Substitutions in an antibody Fv modelled against a phage HP1 protein

The target was the uncharacterized 12.7 kDa protein in the lys 3' region of Haemophilus phage HP1.

Target sequence (residues cited without a prefix): MEKLYLDLLITGEDITLDSGNQPLICDNRISIAQDIKHAILESGLATQLIAERSRILRRDIILQMVLLVEEDVRLIPGTVSISEERLGQLFITAETYEFGRLDELELRLNE

Starting Fv (heavy chain H: and light chain L:, each numbered sequentially): VH: QVQLQQSGPRLVRPSQTLSLTCAISGDSITNSDSRWSWIRQSPSRGLEWLGRTFLVSGPLNDYAVSVKSRITVNPDTSRNQFTLQLNSVTPEDTALYYCARLYRERGKPPSGRLDYWGQGTLVTVSS VL: QSALTQPASVSGSPGQSITISCTGTSSDGGRLYAVNWYQQHPDKAPKVLLYEDSKRPSGVSSRFSGSKSGNTASLTISGLQAEDQADYHCSSLEKFSRIVFGGGTKLTVL

In silico complex, binder last:
């Protein structure tokens, strides 16, 4: 399995600033975020993206990743966004029906 | 009207690969509102969803955890059909196998609606 | 992962109403997503009877109705007829839109 990297750790201390009953919400959001990363990596789309040099075809692969992630019943359709800041660095956002908006999720494909 | 016609061998030996085909008429394997699933049914486990394929540019597949290590579902656009391959079968894989259309209207939440089913293929796994 | 629980069997007389339950023991935080119902006569493939909790496909009698409250969905058959004797299956979704089925309910019309 590729390394998992949680946006909560990158974007600072949102988890550590939570109070009361929010740790259960963070655990569920973290679990959903991990499932999203795992689905993208298992799909083979990440491998295709690494190998693709055409800007148009890279955009198509990223769209397929969005469609893959939007198959998840826990996510609100139309809220999934995947952007590539630089080659092999993806940022993913989505909203869940039960646990609120996911923190921005980073997926690094090259190392 | 959508119709799903199944074909494939009815007897498979243990450790071999079970292969079935589902031919589609009245819809297209590439329809963005359709995903294409395999389900099996046995007296001990009832109905069991196995997986589905969703063809965009390439296939976006998902499988039940219980069979994920052994299953492949492949779309075939030239023949408007999809296949099931289940590797390393045991007698516990003996079941009535169905293909079905999984319908999801674009922009709507998933519902899991299996609205058209194939006729069923009883596959026996024995030596 | 959770299974959906249905009674193994129910029975009724012609003209009566019966209800079949489908209860989730979900590992997804207790949410029961859209529930679909399938009718299956002997030696036939299942046929979608209700989808999205209560919606009827074209051609399905209004004698079949569905509801969902909390973690339990219900199929109600009113004006029971001999041809309603069949197996009834519920289904719902898990993460990544994976489908789970209930164990099935055999309806006997006495």
């Amino acid at each position: 399995m590729e390394k998992l990297y949680l946006d909560l750790l990158i974007t600072g201390e949102d988890i550590t600033l939570d109070s009361g009953n929010q740790p259960l919400i963070c655990d569920n959001r973290i679990s959903i975020a991990q499932d999203i990363k795992h689905a993208i990596l298992e799909s083979g789309l990440a491998t295709q993206l690494i190998a693709e040099r055409s800007r148009i075809l890279r955009r198509d692969i990223i769209l397929q990743m969005v469609l893959l992630v939007e198959e998840d019943v826990r996510l609100i359709p139309g809220t999934v966004s995947i952007s590539e800041e630089r080659l092999g660095q993806l940022f993913i956002t989505a909203e869940t029906y039960e646990f609120g908006r996911l923190d921005e999720l980073e997926l690094r494909l090259n190392e | 009207q959508v119709q799903l016609q199944q074909s494939g061998p009815r007897l498979v030996r243990p450790s071999q690969t079970l292969s079935l085909t589902c031919a589609i008429s009245g819809d297209s394997i590439t329809n963005s509102d359709s995903r294409w699933s395999w389900i099996r049914q046995s007296p001990s486990r009832g109905l069991e969803w196995l997986g589905r394929t969703f063809l965009v540019s390439g296939p976006l597949n998902d499988y039940a955890v219980s069979v994920k290590s052994r299953i492949t579902v492949n779309p075939d656009t030239s023949r408007n059909q999809f296949t099931l391959q289940l590797n390393s079968v045991t007698p516990e894989d003996t079941a009535l196998y169905y293909c079905a259309r999984l319908y999801r209207e674009r922009g709507k939440p998933p519902s899991g609606r299996l609205d058209y089913w194939g006729q069923g293929t009883l596959v026996t796994v024995s030596s | 992962q959770s299974a959906l629980t249905q009674p193994a069997s129910v029975s009724g007389s012609p003209g009566q109403s019966i209800t079949i339950s489908c209860t989730g023991t979900s590992s997804d935080g207790g949410r029961l997503y859209a529930v679909n119902w399938y009718q299956q006569h002997p030696d036939k493939a299942p046929k979608v009877l209700l989808y999205e909790d209560s919606k009827r496909p074209s051609g399905v009698s209004s004698r079949f109705s569905g509801s969902k409250s909390g973690n339990t969905a219900s199929l109600t058959i009113s004006g029971l007829q001999a041809e309603d004797q069949a197996d009834y299956h519920c289904s719902s979704l898990e993460k990544f839109s994976r489908i789970v089925f209930g164990g099935g309910t055999k309806l006997t019309v006495l």

None of these binders was made or assayed, and all structures and binding effects are computed predictions.

1. The first candidate combined H:V56Y in CDR-H2 with L:K95E in CDR-L3, and predicted affinity fell sharply. In the starting design, H:V56 rested against L67, while L:K95 formed a salt bridge with D35 and lay alongside R74. The new complex could not be modelled reliably, so its contacts offered no guidance. A glutamate facing D35 could be repelled, and a tyrosine might crowd the helix carrying L67, but the two effects could not be separated.

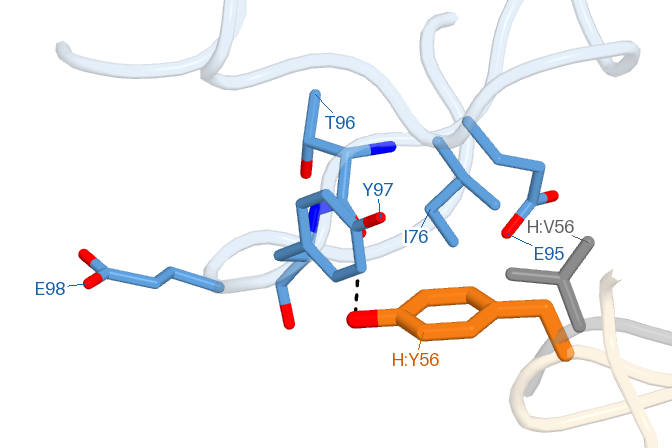
H:V56Y with the old binder laid onto the new pose, showing the old side chain in gray, the new one in orange, and target residues I76, E95, T96, Y97 and E98 in blue. Dashes in these pictures mark polar contacts in a single prediction; some don't hold up in repeat predictions, and the text doesn't count them.

2. L:F96Y left predicted affinity about where it was, and the starting design remained the incumbent. The phenylalanine had touched D35, A39 and D72, whereas the tyrosine lay against V73 and R74 and made a main-chain hydrogen bond with V73. Other contacts lapsed, including that of H:F54 with E71, so the exchange seemed an even one.

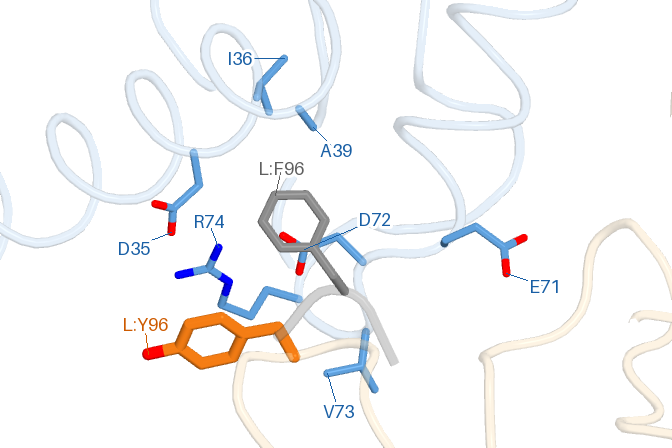
L:F96Y among target residues D35, A39, D72, V73 and R74.

3. Pairing L:E94V with L:K95Q produced a large predicted loss. L:94 only grazed V73 with either side chain. Glutamine at L:95 still lay along R74, but it replaced the salt bridge to D35 with a hydrogen bond. Removal of the positive charge was a plausible cause, consistent with candidate 1, although neither candidate changed the lysine alone.

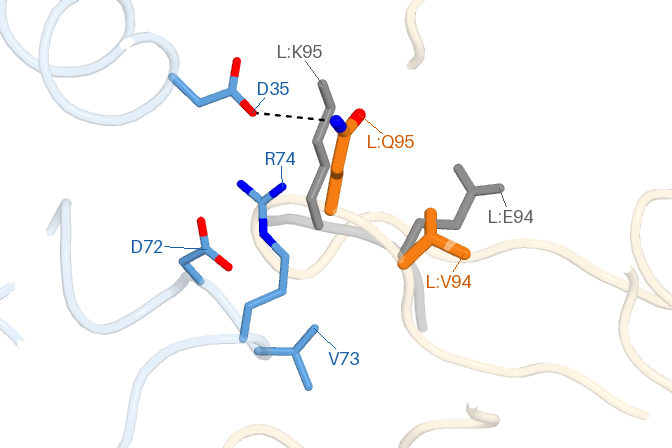
L:K95Q and L:E94V beside D35, D72, V73 and R74.

4. H:E105D, in CDR-H3, was neutral by the score. Neither acid held a lasting contact with the target, so shortening the side chain had little to act on. Elsewhere, L:D28 gained a salt bridge with R74 while H:R104 lost its hydrogen bond to the E70 backbone.

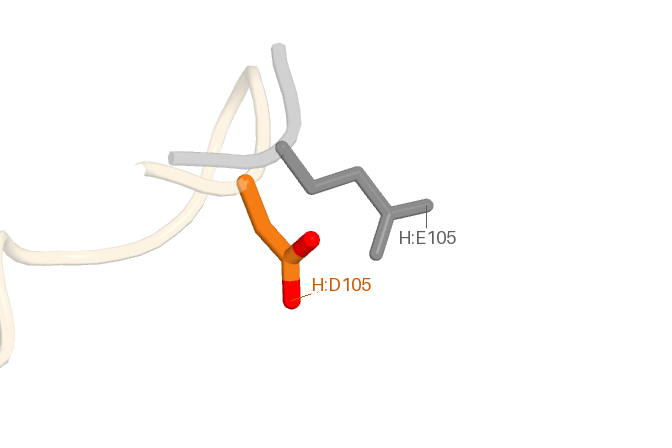
H:E105D, with no target residue near enough to be drawn.

5. With H:K108R, further along the same loop, predicted affinity hardly moved. Lysine and arginine both only brushed P77. A salt bridge appeared between H:R106 and E70 without any evident net benefit, and the substitution was not kept.

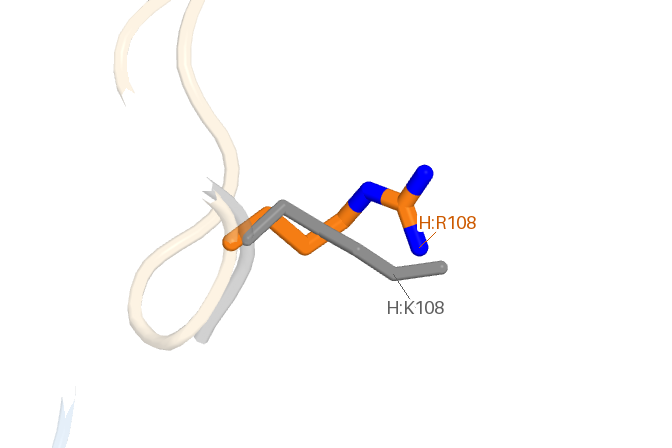
H:K108R, with no target residue within drawing distance.

6. H:P110Y was computed to be strongly unfavorable. The proline had sat against V73, and the tyrosine kept that contact while also reaching Y97. Although L:R31 lost its contact with E98, H:R104 engaged E71 more fully, so the contacts did not explain the loss. One possibility is that proline's restricted backbone helped hold CDR-H3 in shape.

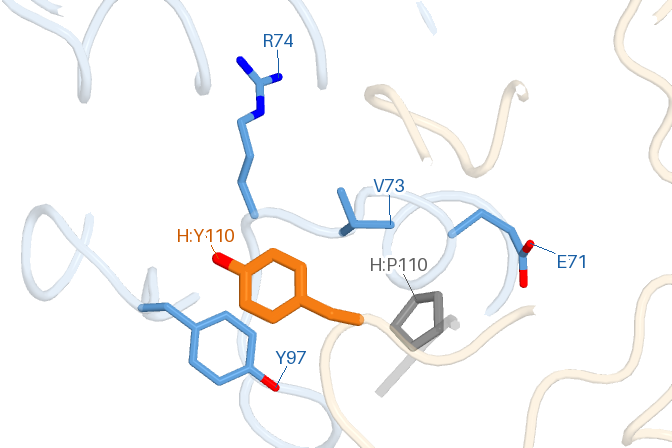
H:P110Y with E71, V73, R74 and Y97.

7. H:R52K, in CDR-H2, raised predicted affinity and gave a new incumbent. Lysine formed a salt bridge with E71 just as arginine had, and the only loss elsewhere was the packing of L:K95 against D35. The contacts therefore gave no clear reason for the gain, though they showed that either basic side chain could serve this glutamate.

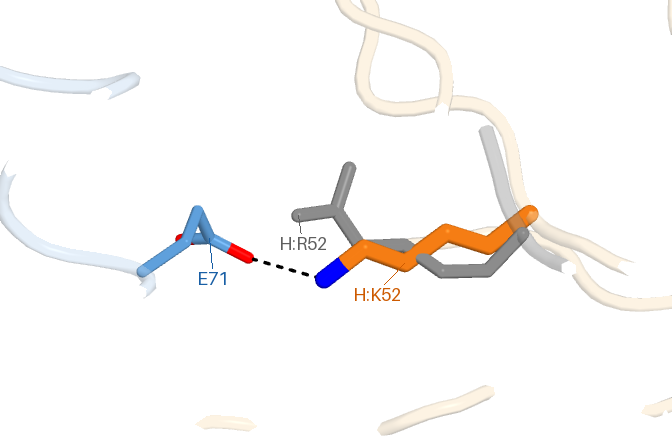
H:R52K next to E71.

8. Adding L:L93P to that incumbent made no appreciable difference to predicted affinity, and it was set aside. Proline covered V73 as leucine had. L:Y33 gained a contact with R74, but H:V56 and the backbone of H:G58 both let go of Q64, which may have offset it.

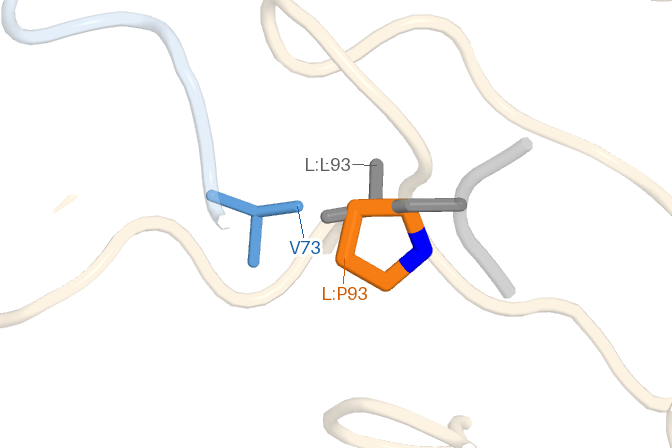
L:L93P against V73.

9. The reversion H:K52R, together with L:G29V in CDR-L1, scored about level with the incumbent. Arginine again paired with E71, and L:29 had no stable target contact before or after. Given candidate 7, the reversion might have been expected to cost something; either the valine compensated indirectly or the preference for lysine was not robust. H:K52 stayed.

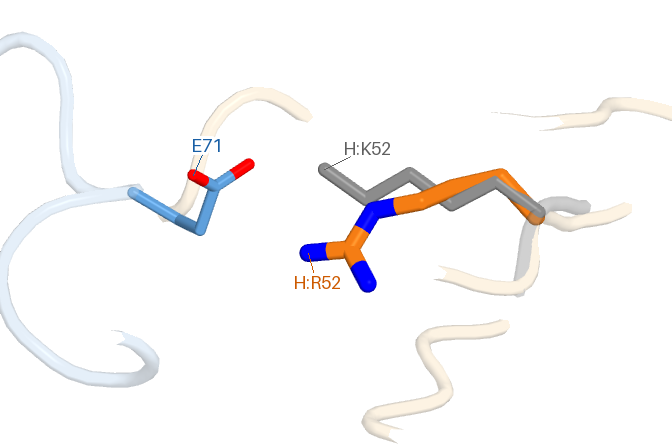
H:K52R next to E71.

10. Predicted affinity decreased steeply with L:F96E. In the incumbent the phenylalanine ring leaned on R74, whereas the glutamate placed its carboxylate close to that of D35. Trading an aromatic surface for repulsion between two acids was the likely penalty. CDR-H2 also lost contacts with Q64 and L68.

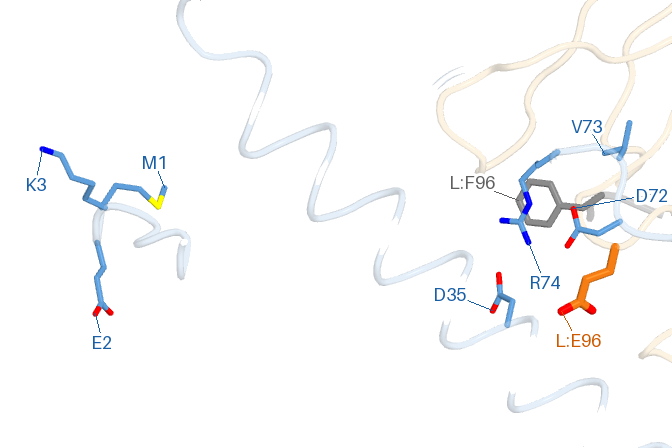
L:F96E with D35, D72, V73, R74 and the target's N-terminal residues.

11. The candidate carrying H:K108I and L:F96Q was inferior by the score. H:108 stayed at the fringe of P77, while glutamine at L:96 touched D35 instead of R74. CDR-H2 rearranged as well, with H:S57 exchanging its hydrogen bond to D60 for bonds to Q48 and Q64. Since glutamine is uncharged, losing the ring may itself have mattered, though the isoleucine could have contributed.

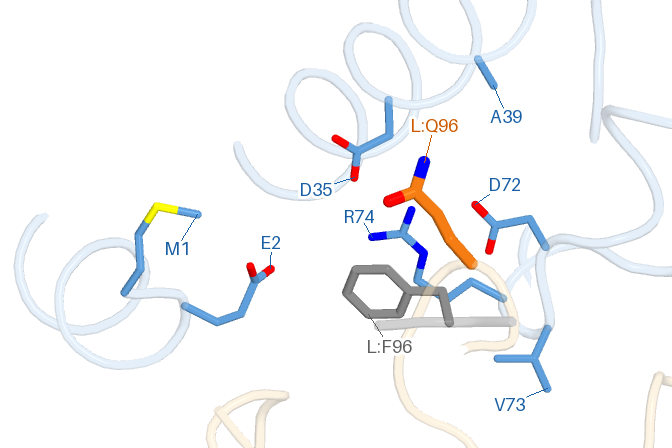
L:F96Q among D35, A39, D72, V73 and R74.

12. H:G107I combined with L:F96E gave a predicted loss. Isoleucine, like glycine, scarcely reached P77, and the glutamate once more sat against the like charge of D35. The loss was smaller than with L:F96E alone, suggesting some compensation from the isoleucine that its own contacts did not account for.

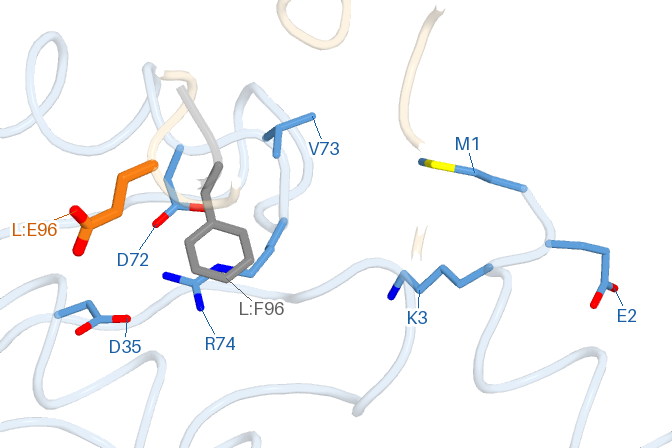
L:F96E near M1, E2, K3, D35, D72, V73 and R74.

13. When H:L60W was introduced, predicted affinity fell. The leucine had nestled against L45 and L68, a nonpolar patch on the target's helices. Tryptophan retained L68 but spread onto A39, E42 and S43, while H:V56 left Q64 and L67 and H:S57 lost D60. The bulky indole appeared to win its extra surface by displacing the rest of CDR-H2.

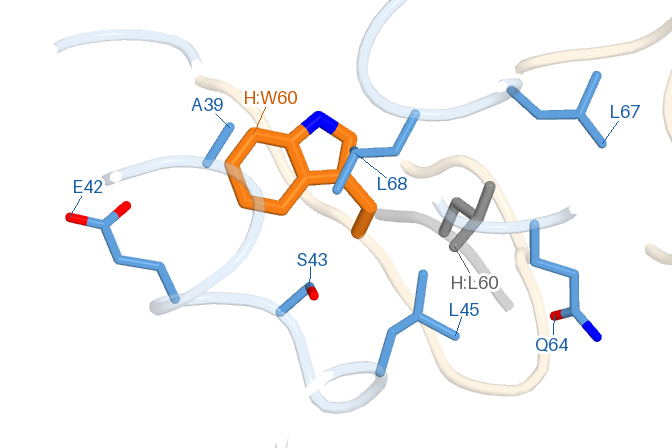
H:L60W with A39, E42, S43, L45, Q64, L67 and L68.

14. H:R104F brought a large decrease in predicted affinity. The arginine had done two jobs, forming a salt bridge with E71 and donating a hydrogen bond to the backbone of E70. Phenylalanine could lie against E71 but could do neither. A new salt bridge from H:R106 to E70 was evidently no adequate replacement.

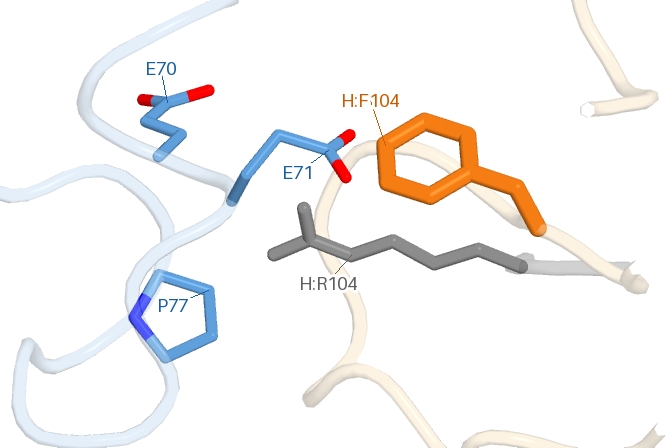
H:R104F beside E70, E71 and P77.

15. L:S97A was computed to be unfavorable. The serine had made only glancing contact with E71, and the alanine actually gained a main-chain hydrogen bond to it, so the local contacts did not explain the result. The visible losses were in CDR-H2, at Q64 and L68, hinting at a shift in how the whole Fv sat.

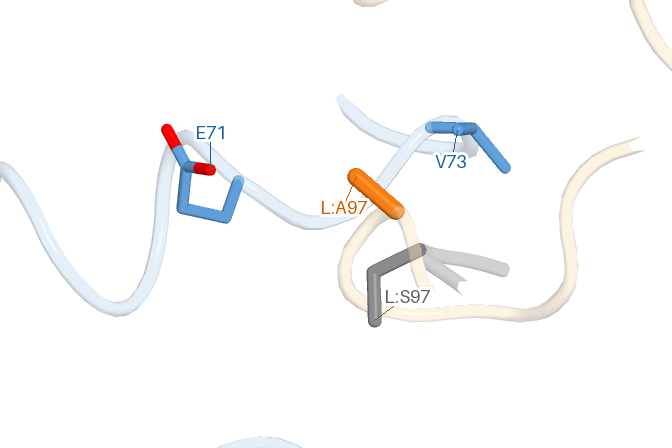
L:S97A with E71 and V73.

16. With H:V56T and L:E94N together, predicted affinity increased, and both entered the incumbent. Threonine, close to valine in shape, preserved the contact with L67 and added a hydrogen bond to Q64, which suited a helix face of mixed polarity. The asparagine only skimmed V73, but it removed a negative charge near an acidic surface, and neighboring L:K95 gained a main-chain hydrogen bond with V73. Some contacts with D60, L68 and E98 were lost. Neither substitution could be credited alone.

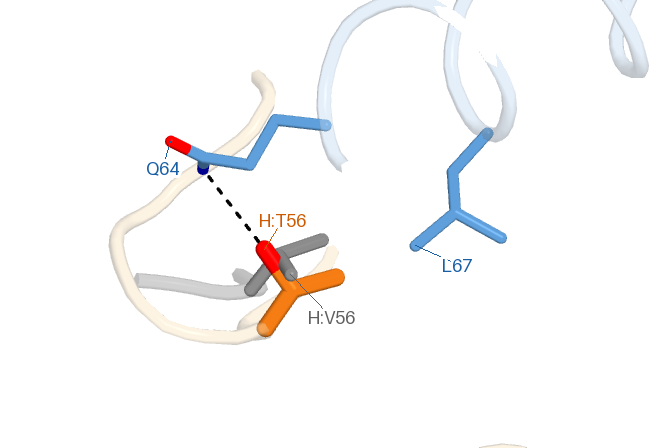
H:V56T beside Q64 and L67.

17. L:L93P, tried again on this background, yielded a slight predicted gain and was carried forward. As in candidate 8, proline kept the V73 contact and L:Y33 came against R74, but this time no Q64 contact was given up. H:P109 also moved from P77 to Y97. The small benefit apparently depended on one or both of the substitutions from candidate 16.

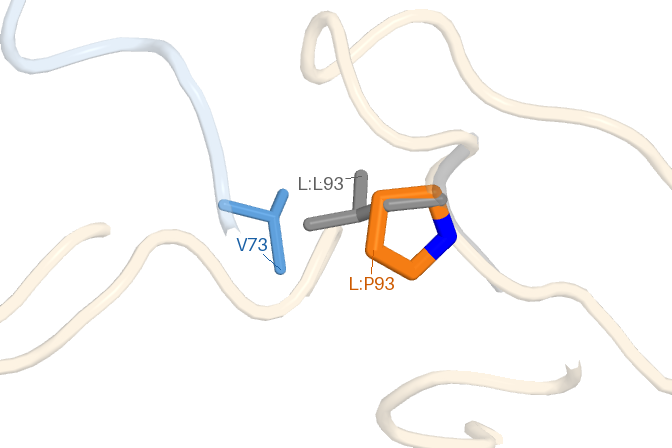
L:L93P against V73.

18. The combination of H:G107W and H:P110N was slightly inferior by the score. Tryptophan made real contact with P77, which glycine had hardly reached. Asparagine, however, gave up the proline's packing against E71 and V73, and L:P93 also came away from V73. A looser fit around that valine may have outweighed the new contact, though the two substitutions were not tested separately.

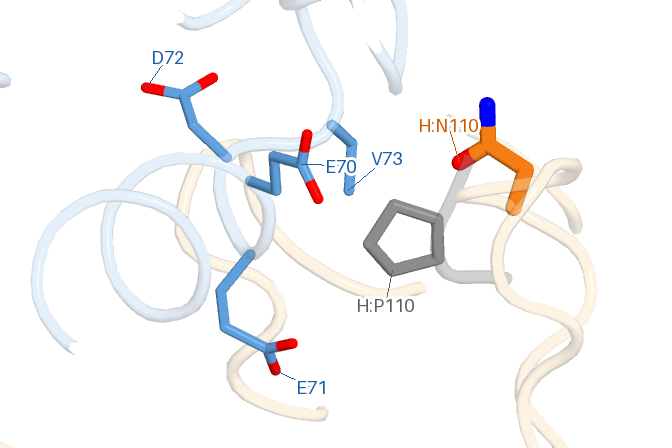
H:P110N with E70, E71, D72 and V73.

The best design overall was candidate 17, which carried H:R52K, H:V56T, L:L93P and L:E94N. Its predicted affinity was far above that of the starting Fv, and its interface was modelled with confidence.

Final Fv: VH: QVQLQQSGPRLVRPSQTLSLTCAISGDSITNSDSRWSWIRQSPSRGLEWLGKTFLTSGPLNDYAVSVKSRITVNPDTSRNQFTLQLNSVTPEDTALYYCARLYRERGKPPSGRLDYWGQGTLVTVSS VL: QSALTQPASVSGSPGQSITISCTGTSSDGGRLYAVNWYQQHPDKAPKVLLYEDSKRPSGVSSRFSGSKSGNTASLTISGLQAEDQADYHCSSPNKFSRIVFGGGTKLTVL

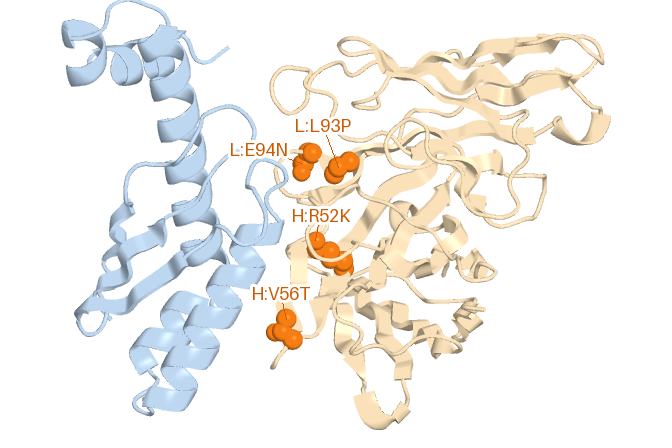
The whole final complex, with the target in pale blue, the binder in pale orange, and the side chains that differ from the start as orange spheres.

The predictions favored a binder that met this acidic surface with well-placed positive charges. E71 was the center, held by salt bridges from H:R35, H:K52 and H:R104, with the last also bonding to the E70 backbone. Around it, L:K95 paired with D35, H:K68 with E42 and L:R31 with E98. The charges at H:104 and L:95 looked especially worth preserving, although the evidence for L:95 came only from paired substitutions.

Between those charges, the models favored a close nonpolar fit: H:P110, L:P93 and L:Y33 around V73, an aromatic ring at L:96, and leucine at H:60 against the helix bearing L67. Threonine at H:56 and asparagine at L:94 were favored as a pair. In the final model the threonine rested on L67, while H:S57 supplied the hydrogen bonds to D60 and Q64.

The predictions argued against placing an acid near D35, replacing H:P110, enlarging H:L60 to tryptophan or trimming L:S97 to alanine. Conservative changes at the periphery, at H:105 and H:108, offered nothing, and a larger side chain that touched more of the target was no guarantee of higher predicted affinity.